# Antibody replacements at the interface with a BrnT family toxin

The target is a BrnT family toxin: MYNYSTRDQYTWQESKRQANLDKHKLDFMDADWVLESPYRLDIDTERKGERRQQSFAYVFDLLMVLTVVYLPGDIPHIISYRPAKRTEREVYHDWRENDYDDT

The starting antibody Fv, numbered sequentially along each chain: VH: EVQLVQSGAEVKKPGESLKISCKGSGYDFTDYVHGWVRQMPGKGLEWMGIIFLADSIIRYSPSFQGQVTISADKSISTAYLQWSSLKASDTAMYYCARSYPSGQTRGYPDYWGQGTLVTVSS VL: QSVLTQPPSVSGAPGQRVTISCTGSSSYNLSRYAVHWYQQLPGTAPKLLIYGNNNRPSGVPDRFSGSKSGTSASLAITGLQSEDEADYYCQSVDNRLNAYVFGGGTKLTVL

This is the structural model for those sequences.
Amino acid sequence: MYNYSTRDQYTWQESKRQANLDKHKLDFMDADWVLESPYRLDIDTERKGERRQQSFAYVFDLLMVLTVVYLPGDIPHIISYRPAKRTEREVYHDWRENDYDDT
Amino acid sequence: EVQLVQSGAEVKKPGESLKISCKGSGYDFTDYVHGWVRQMPGKGLEWMGIIFLADSIIRYSPSFQGQVTISADKSISTAYLQWSSLKASDTAMYYCARSYPSGQTRGYPDYWGQGTLVTVSS
Amino acid sequence: QSVLTQPPSVSGAPGQRVTISCTGSSSYNLSRYAVHWYQQLPGTAPKLLIYGNNNRPSGVPDRFSGSKSGTSASLAITGLQSEDEADYYCQSVDNRLNAYVFGGGTKLTVL
């Protein structure tokens, strides 16, 4: 059985949380800023036959589009949390422009 | 040298419109978030809203939503704050400030304009 | 109404140390957010003193320092000088509101 850590609504491997924090300076503990955003964009993804979901949102604290990759389910299992790449930001902004008409 | 230079002080009557400006220089204007802060006489700082042209973002504090309009003209590196109908309670100092978007160092206002005093009285 | 609470005033004699606190309300978990500090000298715009809890921008003397522990942050000023007499604000963010949040400000008087 793998070691798990949780914030009541999410799970993760602690070694993955530390690696992500070292690499991206983002803590899985704060992934709710993306996952609970009202302007969250979700896409389905897959890696080595495993179904995943990737969510994108603007997080005001960082003034950036961030992205979370996770295993979907009743309690999502977080895999990565990082700034969106330029091409991913372009997709997010195109989506937001179409859905966001009174700013 | 990074500078934010605001338009001059304004004396207005209630019901008049007003548009004040904040010109940024010494940096790439569209790479930064520009925001407006109100300071009523003898009071603290109140965040009003932001504009970020690179990501086409305009956001208002709930207290100011529908009360003002934030806009910008990237060709002259200038942000604007605008009222369609001023009230006496709009009398305050107004600051613009910039913030650099960063996933690692957290966004925060780092450079501020000198302020624009707006006085609204009959 | 402010989710960040500062004492309204503090004072100290020249050469002394003072601290200014910034405490998040129970409904706002400051431990999740970075705290920044600004100095506003009389009649001037705010100036960044401390960012990211404890970092000084270039040109800010090392007698200014910041810290954060749990839901409380602190600005410390050592070797007080008369020119330190100013208003001091803490600032953070509320991601749920897409807003910067400022503390109410602390007036520092140098005796």
């Amino acid at each position: 059985m793998y070691n798990y850590s949780t914030r009541d609504q999410y799970t993760w491997q602690e070694s993955k949380r530390q690696a992500n924090l070292d690499k991206h300076k983002l803590d899985f503990m704060d992934a709710d800023w993306v996952l609970e955003s009202p302007y969250r964009l979700d896409i389905d993804t897959e890696r080595k036959g495993e179904r995943r979901q990737q969510s994108f949102a603007y997080v005001f604290d960082l003034l950036m589009v961030l992205t979370v990759v996770y295993l979907p389910g009743d309690i999502p299992h977080i895999i990565s949390y990082r700034p969106a790449k330029r091409t991913e930001r372009e997709v997010y902004h195109d989506w937001r422009e179409n859905d966001y008409d009174d700013t | 040298e990074v500078q934010l230079v605001q338009s001059g002080a304004e004396v207005k009557k209630p019901g008049e419109s007003l548009k004040i400006s904040c010109k940024g220089s010494g940096y790439d204007f569209t790479d930064y978030v520009h925001g407006w802060v109100r300071q009523m006489p003898g009071k603290g700082l109140e965040w009003m809203g932001i504009i970020f042209l690179a990501d086409s973002i305009i956001r208002y504090s709930p207290s100011f939503q529908g009360q003002v309009t934030i806009s910008a003209d990237k060709s002259i590196s200038t942000a604007y704050l605008q009222w369609s109908s001023l009230k006496a309670s709009d009398t305050a100092m107004y600051y613009c400030a910039r913030s650099y978007p960063s996933g690692q160092t957290r966004g925060y206002p780092d450079y501020w304009g000198q302020g624009t005093l707006v006085t609204v009285s009959s | 109404q402010s989710v960040l609470t500062q004492p309204p005033s503090v004072s100290g004699a020249p050469g002394q140390r003072v601290t200014i606190s910034c405490t998040g309300s129970s409904s706002y978990n400051l431990s999740r957010y970075a705290v920044h500090w600004y100095q506003q000298l009389p009649g001037t715009a705010p100036k960044l003193l401390i960012y990211g809890n404890n970092n000084r921008p270039s040109g800010v003397p090392d007698r200014f320092s910041g810290s954060k522990s749990g839901t409380s942050a602190s600005l410390a000023i050592t070797g007080l000088q008369s020119e330190d007499e100013a208003d001091y604000y803490c600032q953070s963010v509320d991601n749920r509101l897409n807003a910067y949040v400022f503390g109410g400000g602390t007036k520092l008087t140098v005796l």

All structures and binding outcomes here come from prediction rather than measurement.

## Heavy-chain V33L + S102F

Heavy-chain Val33 rests against target Leu63, and heavy-chain Ser102 forms a backbone hydrogen bond with target Leu62. If the starting design acquires V33L + S102F, which way would predicted binding move?

Sharply downward, most likely. No reliable complex emerges, so the start remains the current lead. Either larger side chain may crowd this part of the target.

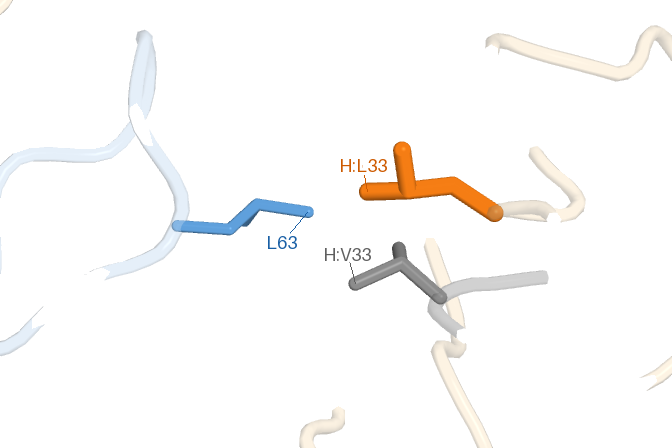
Heavy-chain V33L beside target Leu63, with the old side chain gray, the new one orange and target residues blue. These views use one predicted model apiece and draw its polar contacts as dashes; the text follows the consensus of the predictions, so the two can differ.

## Heavy-chain D55L + light-chain R32W

Heavy-chain Asp55 hydrogen-bonds to target His93. Light-chain Arg32 forms salt bridges with target Asp30 and Asp32, touches Trp33 and lies near Arg7. True or false: these replacements change the current lead's predicted binding very little.

False; predicted binding deteriorates greatly, and the mutant cannot be placed with confidence. Both replacements exchange a charged group for a hydrophobic one, plausibly leaving polar target residues without partners.

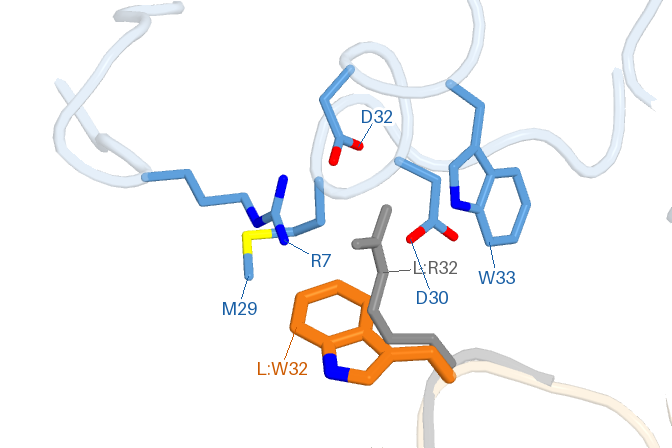
Light-chain R32W, overlaid on the earlier pose, near target Arg7, Asp30, Asp32 and Trp33.

## Heavy-chain P101L + light-chain Y33D

Heavy-chain Pro101, in CDR-H3, contacts target Leu63, while light-chain Tyr33 lies against target Trp33. Hypothetically, would these replacements make the antibody's predicted binding worse or better?

Much worse, by prediction, with no dependable pose. Losing proline may loosen the loop, and the new aspartate may be unwelcome near acidic target residues.

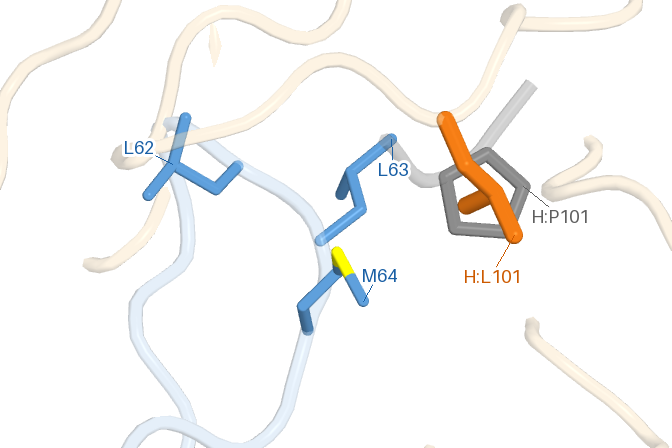
Heavy-chain P101L, overlaid on the earlier pose, beside target Leu62, Leu63 and Met64.

## Light-chain N95S + N98E

In CDR-L3, light-chain Asn95 touches target Trp33 and hydrogen-bonds to the backbone of target Asp61. Light-chain Asn98 meets target Phe60. Would this mutant be predicted to bind less well than the current lead?

Yes, far weaker binding is predicted, and the mutant's placement is uncertain. Serine may be too short to keep the contacts of Asn95, though this mutant cannot separate the two replacements.

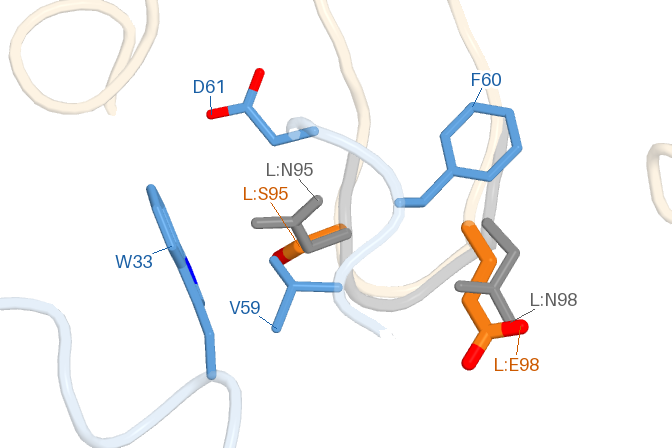
Light-chain N95S + N98E, overlaid on the earlier pose, with target Trp33, Phe60 and Asp61.

## Heavy-chain G103I + light-chain Y33L

Heavy-chain Gly103 only grazes target His24, Leu26, Leu62 and Met64. Light-chain Tyr33 leans on target Trp33. Can you tell whether this pair improves or worsens modelled binding?

It greatly improves predicted binding, and this mutant becomes the current lead. Ile103 nestles against target Lys25, Leu26 and Met64, while Leu33 makes little contact. Heavy-chain Gln104 leaves target Lys25, heavy-chain Arg59 meets target Arg96, and light-chain Asn95 gains a hydrogen bond to the backbone of target Phe60. Isoleucine probably helps by covering a hydrophobic patch that glycine leaves bare, although its effect is not isolated.

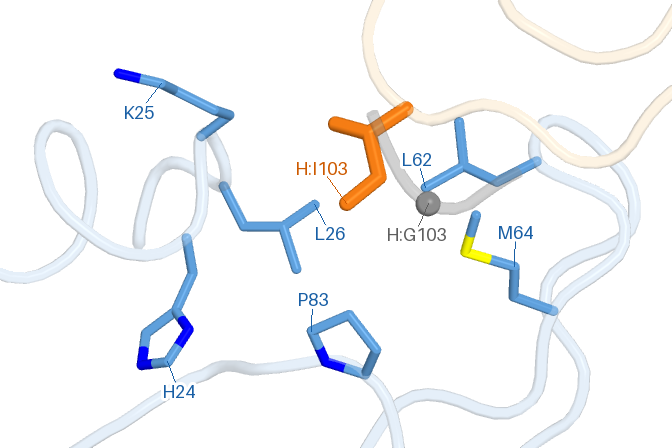
Heavy-chain G103I among target His24, Lys25, Leu26, Leu62, Met64 and Pro83.

## Heavy-chain S102G + R106W

Heavy-chain Ser102 bonds backbone to backbone with target Leu62, and heavy-chain Arg106 forms a salt bridge with target Asp61. If we swap in this mutant, is the antibody expected to hold on any differently?

Yes, it is predicted to lose much of its hold. Gly102 keeps the backbone bond, but Trp106 scarcely reaches Asp61 and the antibody shifts. Heavy-chain Gly107 loses its backbone bond to Asp61, and heavy-chain Ile103 leaves target Met64. The bulk of tryptophan or the flexibility of glycine may unsettle CDR-H3.

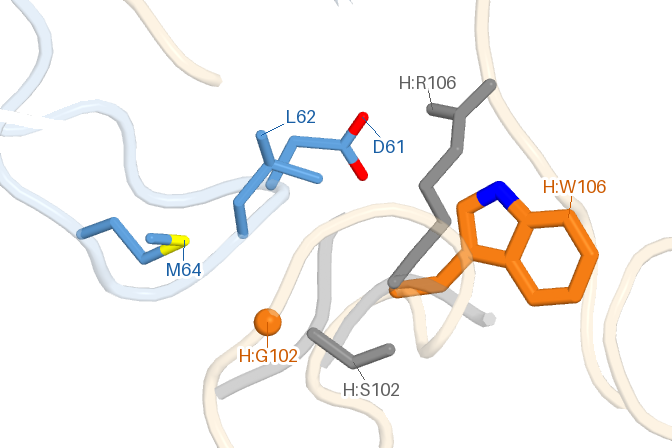
Heavy-chain S102G + R106W with target Asp61, Leu62 and Met64.

## Heavy-chain I103G + light-chain Y100W

Heavy-chain Ile103 covers target Lys25, Leu26 and Met64, and light-chain Tyr100 touches target Phe60. If the current lead acquires these replacements, in which direction would predicted binding move?

Steeply downward, most likely, with no trustworthy complex to inspect. Glycine presumably uncovers the hydrophobic patch again, and tryptophan may be too large beside Phe60.

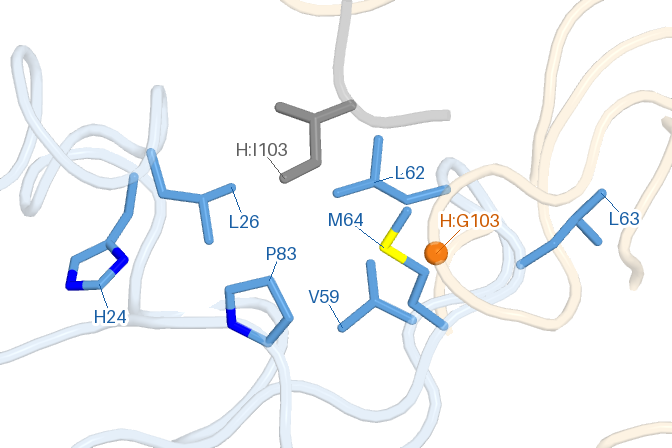
Heavy-chain I103G, overlaid on the earlier pose, near target Leu26, Leu62, Met64 and Pro83.

## Heavy-chain I57V + light-chain N98E

Heavy-chain Ile57, in CDR-H2, contacts target Tyr58 and His93. Light-chain Asn98 sits against target Phe60. True or false: compared with the current lead, this pair changes predicted binding very little.

False; predicted binding improves, and this mutant becomes the current lead. Val57 keeps only His93. Glu98 retains Phe60, reaches target Tyr39 and forms a salt bridge with target Arg96. Heavy-chain Arg106 also gains target Leu62, while heavy-chain Trp47 loses Phe60.

The new charge pair is a plausible reason, though valine may contribute. The earlier loss with N95S + N98E therefore seems to reflect the serine or the different background.

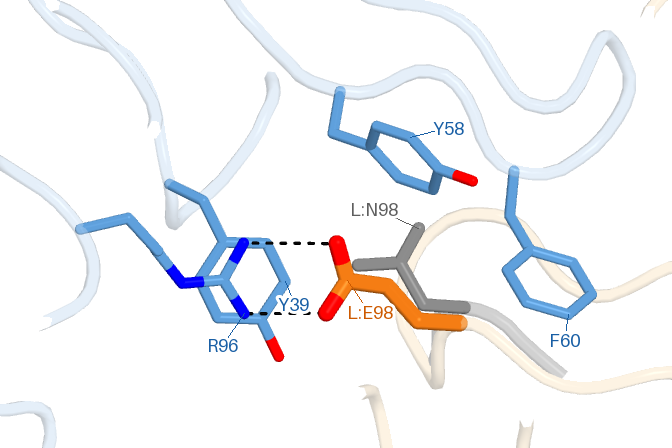
Light-chain N98E with target Tyr39, Tyr58, Phe60 and Arg96.

## Heavy-chain D55E + light-chain L33R

In the current lead, heavy-chain Asp55 forms a salt bridge with target Arg89, and light-chain Leu33 just brushes target Trp33 and Asp61. Would these replacements make modelled binding worse or better?

Neither, according to the prediction, so the current lead stays. Glu55 preserves the salt bridge and adds a hydrogen bond to target His93, while Arg33 finds no lasting partner. Heavy-chain Arg106 picks up target Trp33. Keeping the acid at one site and altering a peripheral residue at the other apparently changes little.

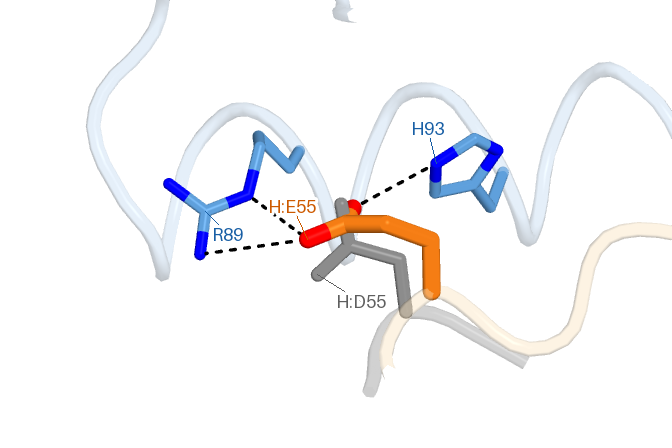
Heavy-chain D55E beside target Arg89 and His93.

## Heavy-chain R106S + light-chain L33Y

Heavy-chain Arg106 lies along target Asp61 and Leu62, pairing its charge with the aspartate. Light-chain Leu33 is barely engaged. Would this mutant be expected to bind less well than the current lead?

No, comparable binding is predicted, and the pair is not carried forward. Ser106 still touches Asp61, and Tyr33 meets target Trp33 and Asp61. Either the salt bridge is dispensable or tyrosine makes up for its loss.

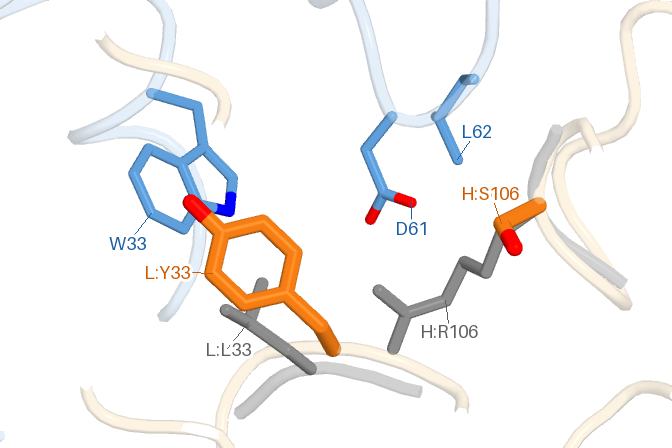
Heavy-chain R106S + light-chain L33Y with target Trp33, Asp61 and Leu62.

## Heavy-chain A54R + P101I

Heavy-chain Ala54 hardly reaches target Arg86, while heavy-chain Pro101 rests on target Leu63. Can you tell whether this pair improves or worsens computed binding?

It markedly worsens predicted binding. Arg54 makes no stable contact. Ile101 still touches Leu63, and heavy-chain Val57 gains target Tyr58, but heavy-chain Ser102 loses its backbone bond to target Leu62. Heavy-chain Ile103 and Asp55 also lose packing against target Leu26 and Arg89, respectively. Proline may hold a loop shape that its neighbors depend on.

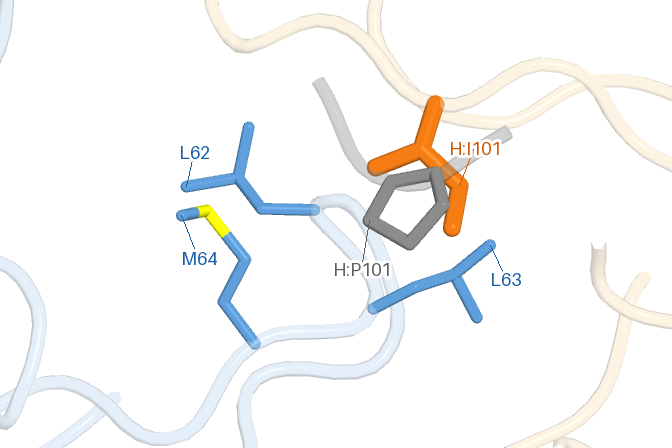
Heavy-chain P101I beside target Leu62, Leu63 and Met64.

## Heavy-chain P101I + light-chain A99I

Heavy-chain Pro101, against target Leu63, is now replaced along with light-chain Ala99, which skims target Phe60. With this mutant swapped in, is the antibody expected to hold on any differently?

Yes, its predicted hold is far weaker. Ile101 keeps Leu63 and Ile99 remains marginal. Again heavy-chain Ser102 loses its backbone bond and heavy-chain Asp55 its packing on target Arg89, while heavy-chain Ile103 leaves target Pro83. The recurring losses point toward P101I, although it is never tested alone.

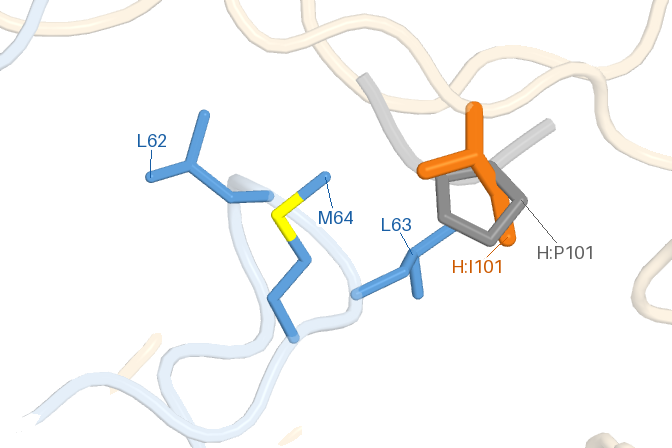
Heavy-chain P101I in this mutant, with target Leu62, Leu63 and Met64.

## Heavy-chain S102Y + light-chain R32A

Heavy-chain Ser102 bonds to the backbone of target Leu62. Light-chain Arg32 pairs with target Asp30 and Asp32 and hydrogen-bonds to the backbone of Met29. If the current lead takes on both replacements, where would predicted binding go?

Far downward, most likely. Tyr102 loses the backbone bond and only grazes target Leu62 and Met64, while Ala32 loses the polar contacts of arginine. As with S102F, an aromatic ring may not fit where the backbones meet, and the missing charge could matter as much.

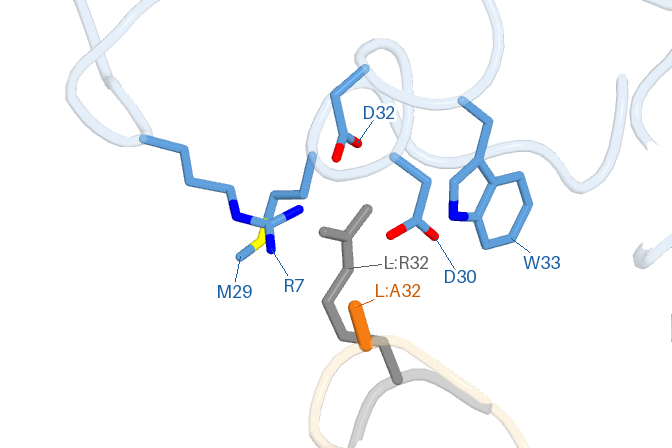
Light-chain R32A with target Arg7, Met29, Asp30, Asp32 and Trp33.

## Heavy-chain Y100W + light-chain Y100F

Heavy-chain Tyr100 has only slight contact with target Leu63, whereas light-chain Tyr100 presses against target Phe60. True or false: these replacements change predicted binding very little.

True, and the current lead is kept. Heavy-chain Trp100 stays peripheral, and light-chain Phe100 touches both Phe60 and Leu63. The light-chain ring seems to do its job without the hydroxyl.

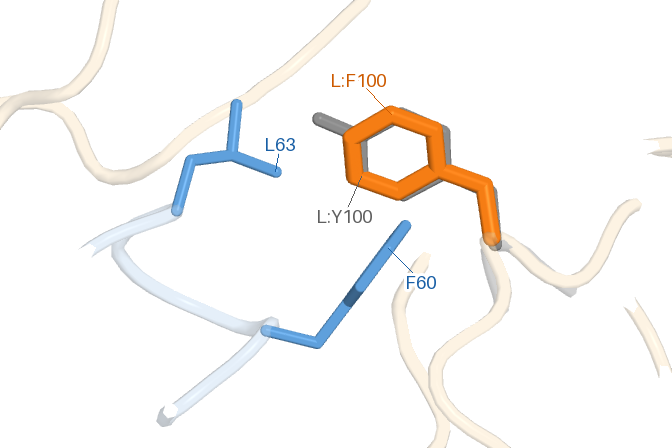
Light-chain Y100F beside target Phe60 and Leu63.

## Light-chain V93A + N95R

Light-chain Val93 touches target Phe60 and Asp61, and light-chain Asn95 hydrogen-bonds to their backbones. Hypothetically, would this pair make the antibody's modelled binding worse or better?

Neither better nor worse, by prediction, so it is not adopted. Ala93 keeps only Asp61. Arg95 trades the hydrogen bonds for a salt bridge with Asp61 and contact with target Trp33. Nearby contacts rearrange, with heavy-chain Arg106 gaining packing on Trp33 and losing it on Asp61. Gains and losses may roughly cancel.

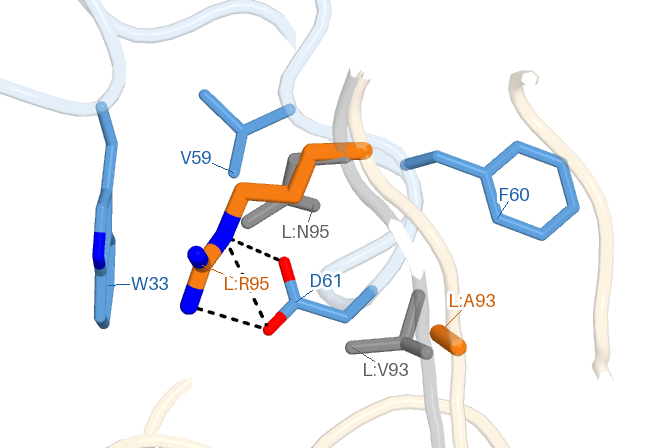
Light-chain V93A + N95R with target Trp33, Val59, Phe60 and Asp61.

## What this target wants from a binder

The best design carries heavy-chain I57V + G103I and light-chain Y33L + N98E. Its interface is confidently modelled, and it is predicted to bind far better than the start.

Its sequence: VH: EVQLVQSGAEVKKPGESLKISCKGSGYDFTDYVHGWVRQMPGKGLEWMGIIFLADSVIRYSPSFQGQVTISADKSISTAYLQWSSLKASDTAMYYCARSYPSIQTRGYPDYWGQGTLVTVSS VL: QSVLTQPPSVSGAPGQRVTISCTGSSSYNLSRLAVHWYQQLPGTAPKLLIYGNNNRPSGVPDRFSGSKSGTSASLAITGLQSEDEADYYCQSVDNRLEAYVFGGGTKLTVL

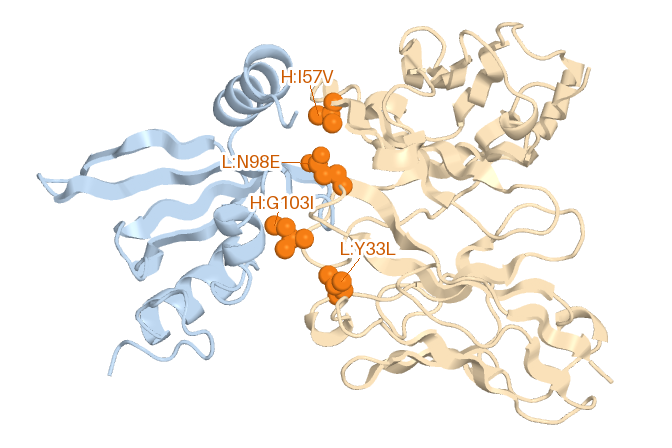
The whole final complex, with the target pale blue, the antibody pale orange and side chains that differ from the start as orange spheres.

The predictions favor a binder built around target Phe60 through Met64. Heavy-chain Ile50 and light-chain Val93 and Tyr100 surround Phe60, with phenylalanine also serving at the last position. Heavy-chain Val33 and Pro101 meet Leu63, while heavy-chain Ser102 and Gly107 bond to the target backbone. A hydrophobic side chain such as isoleucine at heavy-chain 103 suits the patch around target Leu26 and Met64.

Around this core, they favor complementary charges: light-chain Arg32 for target Asp30 and Asp32, light-chain Glu98 for target Arg96, and either acid at heavy-chain 55 for target Arg89. Light-chain 33 appears to accept leucine, tyrosine or arginine.

Because the replacements come in pairs, the cautions are inferences. The predictions argue against replacing heavy-chain Pro101, returning heavy-chain 103 to glycine, removing light-chain Arg32, or putting bulky aromatic rings at heavy-chain 102 or 106.